Target, a bacterial response regulatory domain-containing protein: MKKKFNILIVDDDPQIHKIIGKMLPMETYTVRSSFSGPEALLNIEKEKPDLVILDIMMPKVSGIEVCNKIKGNQATSDIMVLILSAKDAQEDRIEGLAHGADDYIAKPFHMRHLIRKIEHMLQNKNSMTVSQ

Starting binder, a nanobody (VHH): EVQLVESGGGVVQPGGSLRLSCAASGSSGIILNMAWYRQAPGKQRELVALIQFDGTTESADSVKGRFTISRVNAKDTVYLQMNSLRPEDTALYYCYMLIKEGKPQVNYWGQGTLVTVSS

Here is the predicted structure of the unmutated complex.
Amino acid sequence: MKKKFNILIVDDDPQIHKIIGKMLPMETYTVRSSFSGPEALLNIEKEKPDLVILDIMMPKVSGIEVCNKIKGNQATSDIMVLILSAKDAQEDRIEGLAHGADDYIAKPFHMRHLIRKIEHMLQNKNSMTVSQ
Amino acid sequence: EVQLVESGGGVVQPGGSLRLSCAASGSSGIILNMAWYRQAPGKQRELVALIQFDGTTESADSVKGRFTISRVNAKDTVYLQMNSLRPEDTALYYCYMLIKEGKPQVNYWGQGTLVTVSS
Repeated sequence: MKKKFNILIVDDDPQIHKIIGKMLPMETYTVRSSFSGPEALLNIEKEKPDLVILDIMMPKVSGIEVCNKIKGNQATSDIMVLILSAKDAQEDRIEGLAHGADDYIAKPFHMRHLIRKIEHMLQNKNSMTVSQ
Repeated sequence: EVQLVESGGGVVQPGGSLRLSCAASGSSGIILNMAWYRQAPGKQRELVALIQFDGTTESADSVKGRFTISRVNAKDTVYLQMNSLRPEDTALYYCYMLIKEGKPQVNYWGQGTLVTVSS
């Protein structure tokens, strides 16, 4: 039986968690929530996700710092990181990519775009893991 | 230990050009991303340009069309060609590299090279 993919949403805005939670098919994905960078890092340690959807602009601990910690740790560096950014926040997108984020999506996002991004990223994760 | 060695900073008049370079020494991994950041006095550090392993580039809107980032993978070196310089480009410019050392990806920073654009 194929296991569901584990998705962790990291965003301080509760509406983002509700929107994404409604979009992701429950038969394919197990979705968890963290509302801050420190909470996200604790949740990743407790149960490793396959993909983290990560808002950059969070209070206290930025998404960039979370991305750095995920990618810089041997145990978690294979976690796919999808950056959420405002439509006009090109600098945040580029910064996320520079620090190892695997892809990005702009807010507001369309359901088909989000699902397609996640599917593509999880396929890439398998390819990158094998090529190592 | 990996060290990033920057060069090419200096003083130039508005409209002038400078070429920054940065080479990694001691690297045993694959350099995934190379970038230039800058920090003006009293301001937060900002990304200027990024070049990925496959040569794909991105630039901040403030420098688009004026600055060109490039890399030579065989030399572990990144360059920033800075044209049509303006006083607001005055800053300390930092080299940045993301290096995959086995599984983890480790970020490295240079000490910075000063660019002053003054009339």

The site spanned two stretches of the target, N68 to S77 and Q90 to D102, each part helix and part loop. In the starting design, binder L47, L50 and E58 lay against target I94, with L50 also reaching L97 and A98. Binder N33, Y37 and Y96 made hydrogen bonds along target E95 to H99, while CDR3 residues K103 to N107 met the other stretch. Numbering is sequential along each chain and follows no antibody scheme.

None of these binders was made or assayed, and all structures and binding effects are predictions.

## Variant 1

K100D/P104N/N107S was predicted to weaken the interaction relative to the starting design. Binder position 100 had no steady contact either way. N104 gained a hydrogen bond to the target's G72 backbone but lost proline's packing on Q74, and the shorter S107 only grazed N68, to which asparagine had hydrogen-bonded. Either loss may have mattered. The starting design remained the current lead.

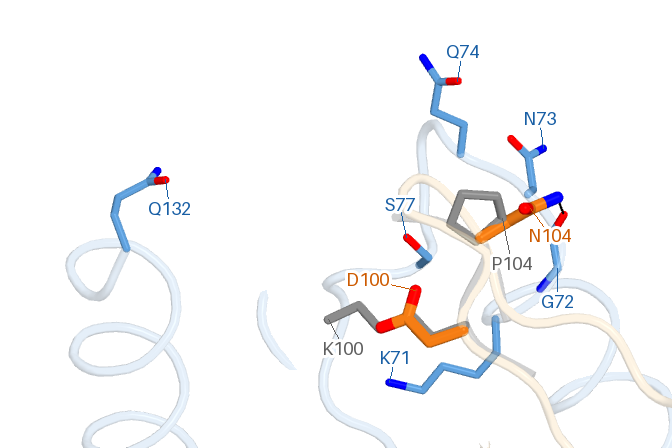
P104N and K100D near target G72 and Q74, with old side chains gray, new ones orange and target residues blue. Only one of the repeated predictions is pictured each time, with dashes for its possible hydrogen bonds; the text follows the consensus of the predictions, so the two can differ.

## Variant 2

The modelled affinity of N33R/E58D/N107Q was higher than that of the current lead. Binder R33 kept asparagine's hydrogen bond to the target's L97 backbone, traded the one to A98 for A101, and packed against A98. Arginine's reach plausibly suited the carbonyls exposed at this helix end. D58 still touched target I94 but lost the salt bridge to R93, and Q107 preserved the bond to N68. Binder Y96 also stopped packing on H99. All three replacements were carried forward, their separate contributions unknown.

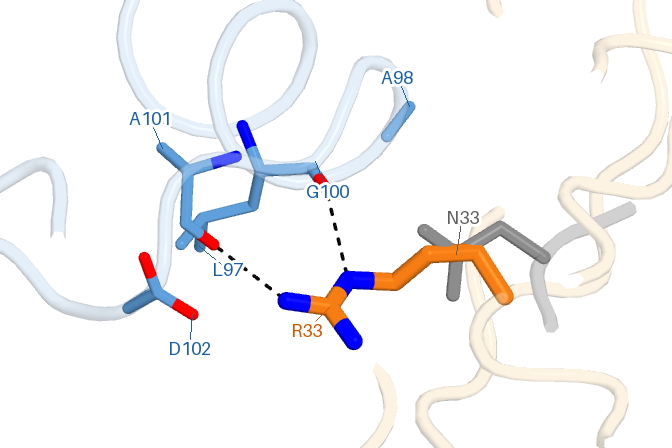
N33R with target L97, A98 and A101.

## Variant 3

Swapping in R33W/K103T left a much weaker predicted binder, in a different pose. Binder W33 rested on target L97 and hydrogen-bonded to the D102 backbone, in place of arginine's bonds to L97 and A101. T103 touched target D78, having lost lysine's packing on Q74 and backbone bond to S77. The new contacts apparently did not compensate, and variant 2 stayed the lead.

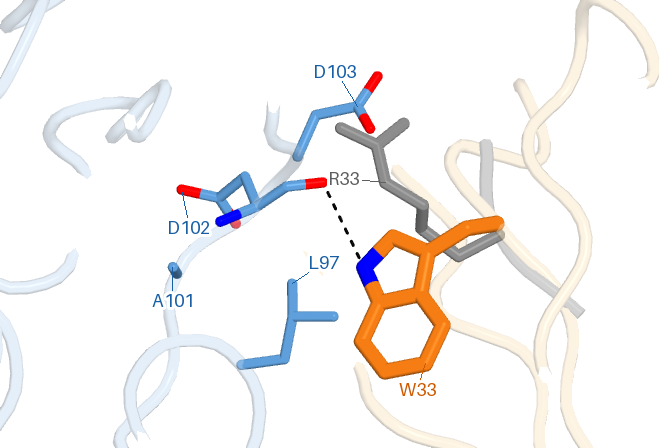
R33W with target L97, A101 and D102, the old binder overlaid on the new pose.

## Variant 4

L50Y/K103Y was computed to be a far worse binder than the current lead. It had no reliable pose, so only the old contacts could be read. Binder L50 had fitted against target I94, L97 and A98, where tyrosine may have been too bulky. The second tyrosine removed the flexible, charged chain beside target Q74. Neither was kept.

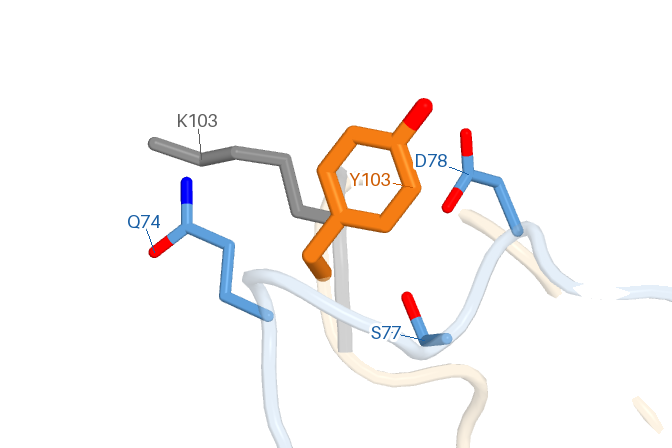
K103Y with target Q74, S77 and D78.

## Variant 5

For S59I/Y96F, predicted affinity was higher than the current lead's. Binder F96 still packed against target A98, without tyrosine's hydrogen bond to that backbone, so the hydroxyl seemed dispensable. Position 59 only brushed target Q90 and I94 as either residue. Elsewhere, binder Q107 gained packing against H99. These small shifts did not clearly explain the gain, and the pair became part of the lead.

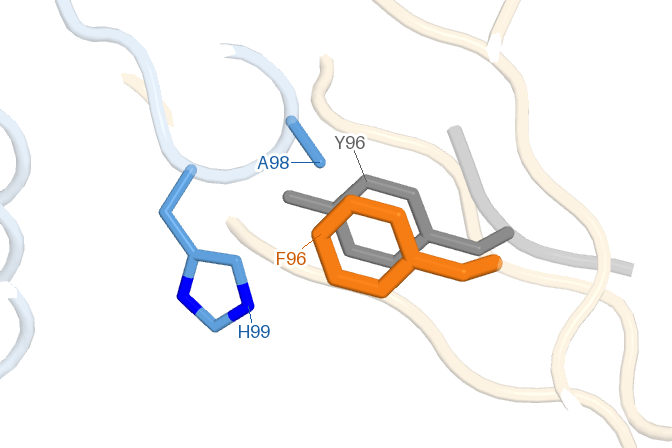
Y96F with target A98 and H99.

## Variant 6

I30M/R33P/F96Y fell far below the current lead in predicted binding and could not be placed reliably. Binder I30 had made no steady contact, and tyrosine at 96 had worked in earlier leads. That made R33P the likeliest cause: proline cannot supply arginine's hydrogen bonds to target L97 and A101, and it constrains the backbone. Variant 5 remained the lead.

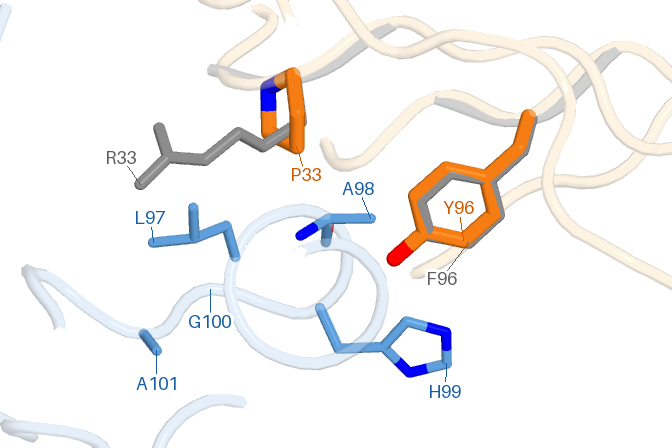
R33P and F96Y near target L97, A98, H99 and A101, overlaid on the earlier design's pose.

## Variant 7

F53L/K103R left the predicted interaction about the same. Binder position 53 had no steady contact before or after. R103 reproduced lysine's packing on target Q74 and backbone bond to S77, suggesting that another long, basic side chain could serve. It also sat near the like-charged target K48, while binder D61 gained hydrogen bonds to Q90. The lead was unchanged.

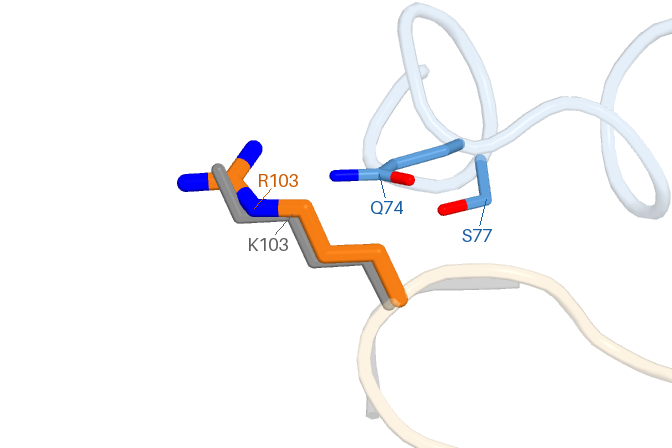
K103R with target Q74 and S77.

## Variant 8

The expected affinity of L50M/K103I was far lower than the current lead's, with no dependable pose. Methionine kept binder position 50 hydrophobic but changed the shape presented to target I94, L97 and A98. Isoleucine put a short, branched, uncharged group where lysine had lain along target Q74. The effects could not be separated, and both replacements were dropped.

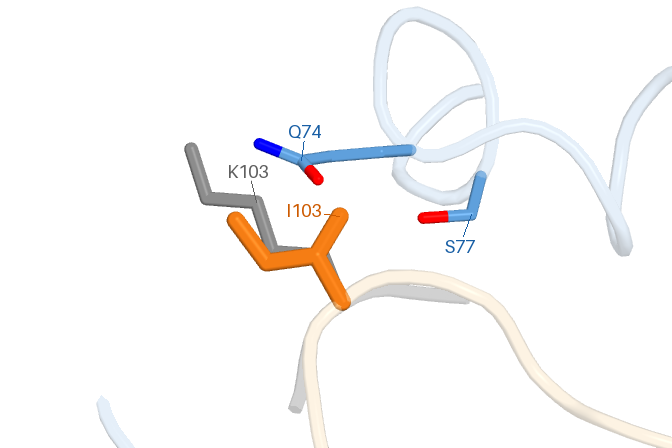
K103I near target Q74 and S77, overlaid on the earlier design's pose.

## Variant 9

Introducing F53L/F96D gave a much weaker binder in the prediction, and its position on the target was unresolved. F53L had been tolerated in variant 7, which pointed to F96D. Aspartate removed the binder's ring from target A98 and would have put a charge against a nonpolar methyl group. The pair was not retained.

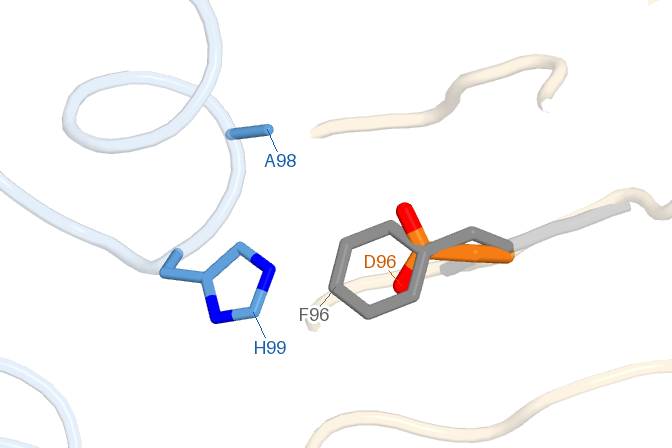
F96D near target A98 and H99, overlaid on the earlier design's pose.

## Variant 10

F53N/D54S was modelled as a better binder than the current lead. Neither CDR2 position touched the target steadily, before or after, so the contacts offered no explanation. Removing a hydrophobic ring and a negative charge may have affected the loop indirectly. This variant became the lead.

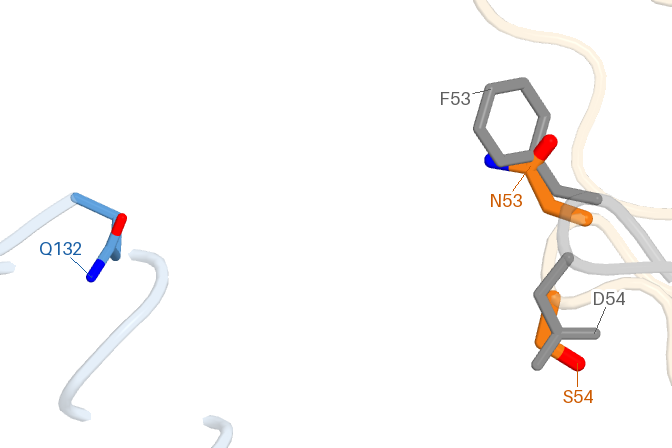
F53N and D54S with target Q132.

## Variant 11

With F96W/K103N, predicted affinity was far lower than the current lead's, and no trustworthy pose emerged. Tryptophan kept binder position 96 aromatic but may have been too large for the space at target A98. Asparagine lacked the length and charge of the lysine that had lain against target Q74. Neither was carried forward.

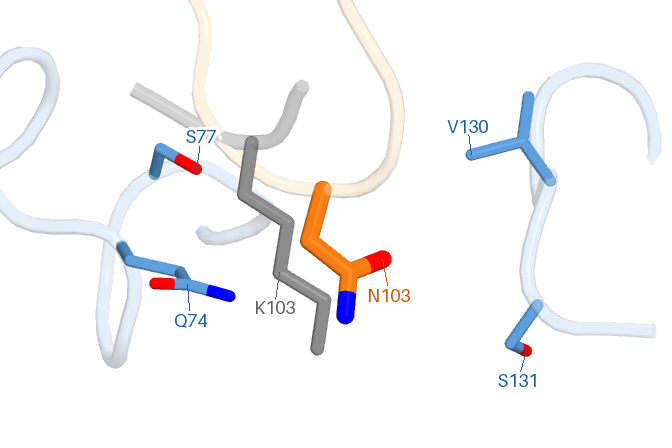
K103N with target Q74, S77, V130 and S131.

## Variant 12

L98I/K103Y/P104E greatly underperformed the current lead in modelled binding and lacked a credible pose. Binder L98 had only skimmed target A98, H99 and G100, whereas K103 and P104 had both packed against Q74. Replacing both, and losing proline's rigidity, could have unsettled this part of CDR3. Variant 10 stayed the lead.

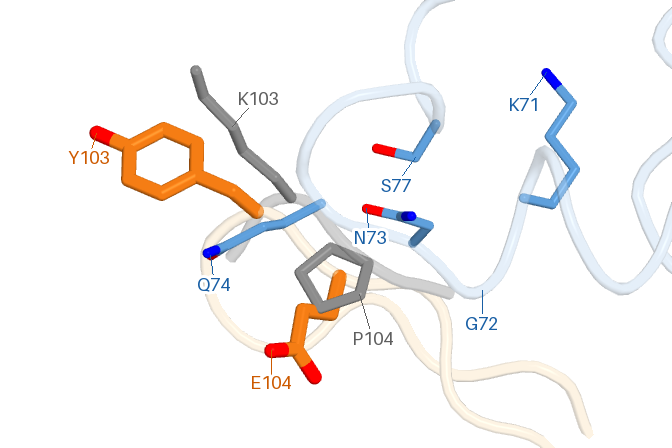
P104E and K103Y near target G72, Q74 and S77, overlaid on the earlier design's pose.

## Variant 13

K103T/Q105E was predicted to weaken the interaction sharply, leaving the pose uncertain. Binder Q105 had packed against target K71, and their backbones had shared a hydrogen bond. Glutamate could in principle keep that bond and attract the lysine, but no benefit appeared. K103T, also present in variant 3, was a plausible cause, though never tried alone. The lead stood.

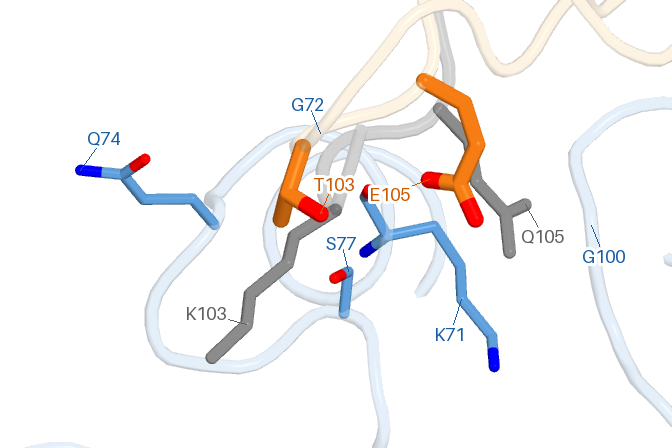
Q105E and K103T near target K71, Q74 and S77, overlaid on the earlier design's pose.

## Variant 14

The computed affinity of L50V/D58V was far below the current lead's, without a well-defined pose. Both binder positions had packed against target I94. Valine at 50 may have been too short to span I94, L97 and A98, and making 58 hydrophobic did not rescue the variant. Both were discarded.

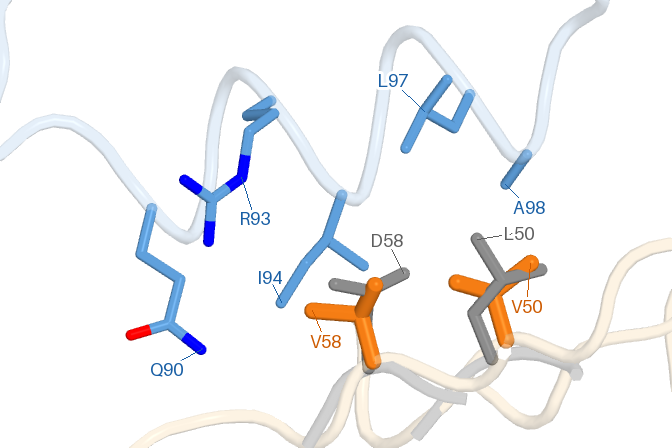
L50V and D58V with target R93, I94, L97 and A98.

## Variant 15

Swapping in L50G/Q107F produced a far weaker predicted binder that could not be positioned reliably. Glycine removed the binder's side chain from the target's hydrophobic patch at I94. In the lead, binder Q107 hydrogen-bonded to target N68 and H99, which a phenyl ring cannot do. Either loss could have sufficed, and the lead was kept.

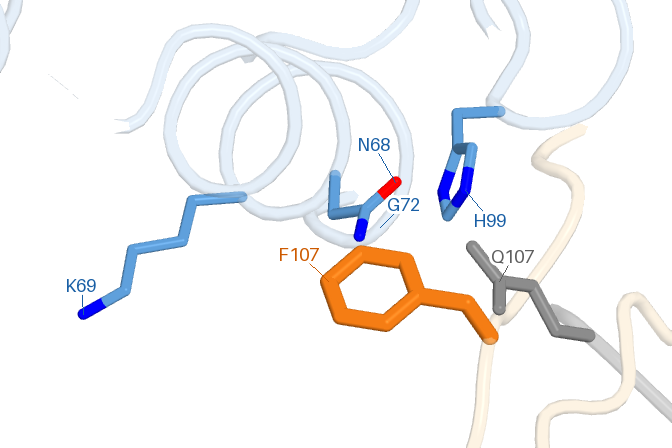
Q107F with target N68, G72 and H99.

## Variant 16

R33V/L98H was expected to bind much worse than the current lead, and its pose was undetermined. Valine could not replace binder R33's hydrogen bonds to the target's L97 and A101 backbone. Histidine put a polar ring where binder L98 had made only glancing contact. The lost arginine seemed the likelier cause, and neither replacement was adopted.

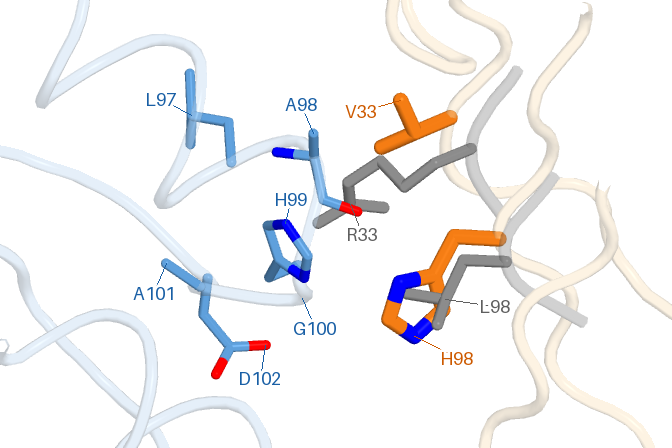
R33V and L98H with target L97, A98, H99 and A101.

## The resulting design

Variant 10 was the best overall: EVQLVESGGGVVQPGGSLRLSCAASGSSGIILRMAWYRQAPGKQRELVALIQNSGTTDIADSVKGRFTISRVNAKDTVYLQMNSLRPEDTALYYCFMLIKEGKPQVQYWGQGTLVTVSS

It carried N33R/F53N/D54S/E58D/S59I/Y96F/N107Q and was predicted to bind far better than the starting design, with a confidently modelled interface.

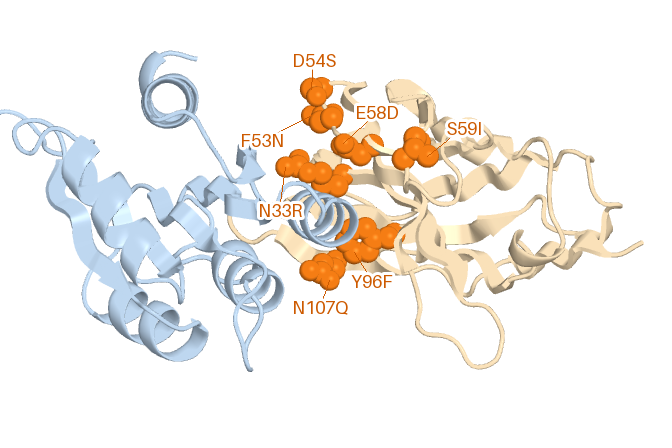
The final complex, target pale blue and binder pale orange, with side chains that differ from the start as orange spheres.

## What the target wants

The predictions favored nonpolar cover for target I94, L97 and A98, supplied by binder L47, L50 and a phenylalanine at 96, with D58 alongside. Around that patch they favored hydrogen bonding: binder R33 to the backbone of L97 and A101, Y37 to E95 and H99, Q107 to N68 and H99, and the backbone of I59 to Q90. Small polar residues at binder 53 and 54 were favored without steady contact.

On the other stretch, the predictions favored a long, basic side chain at binder 103, lysine or arginine. It lay with P104 against target Q74, while binder Q105 paired its backbone with K71.

Every variant that replaced L50, exchanged R33 for a nonpolar residue, removed the positive charge at 103, or put aspartate or tryptophan at 96 had far weaker predicted binding. Those replacements always came with others, so their individual costs remained uncertain, but the predictions favored avoiding them all.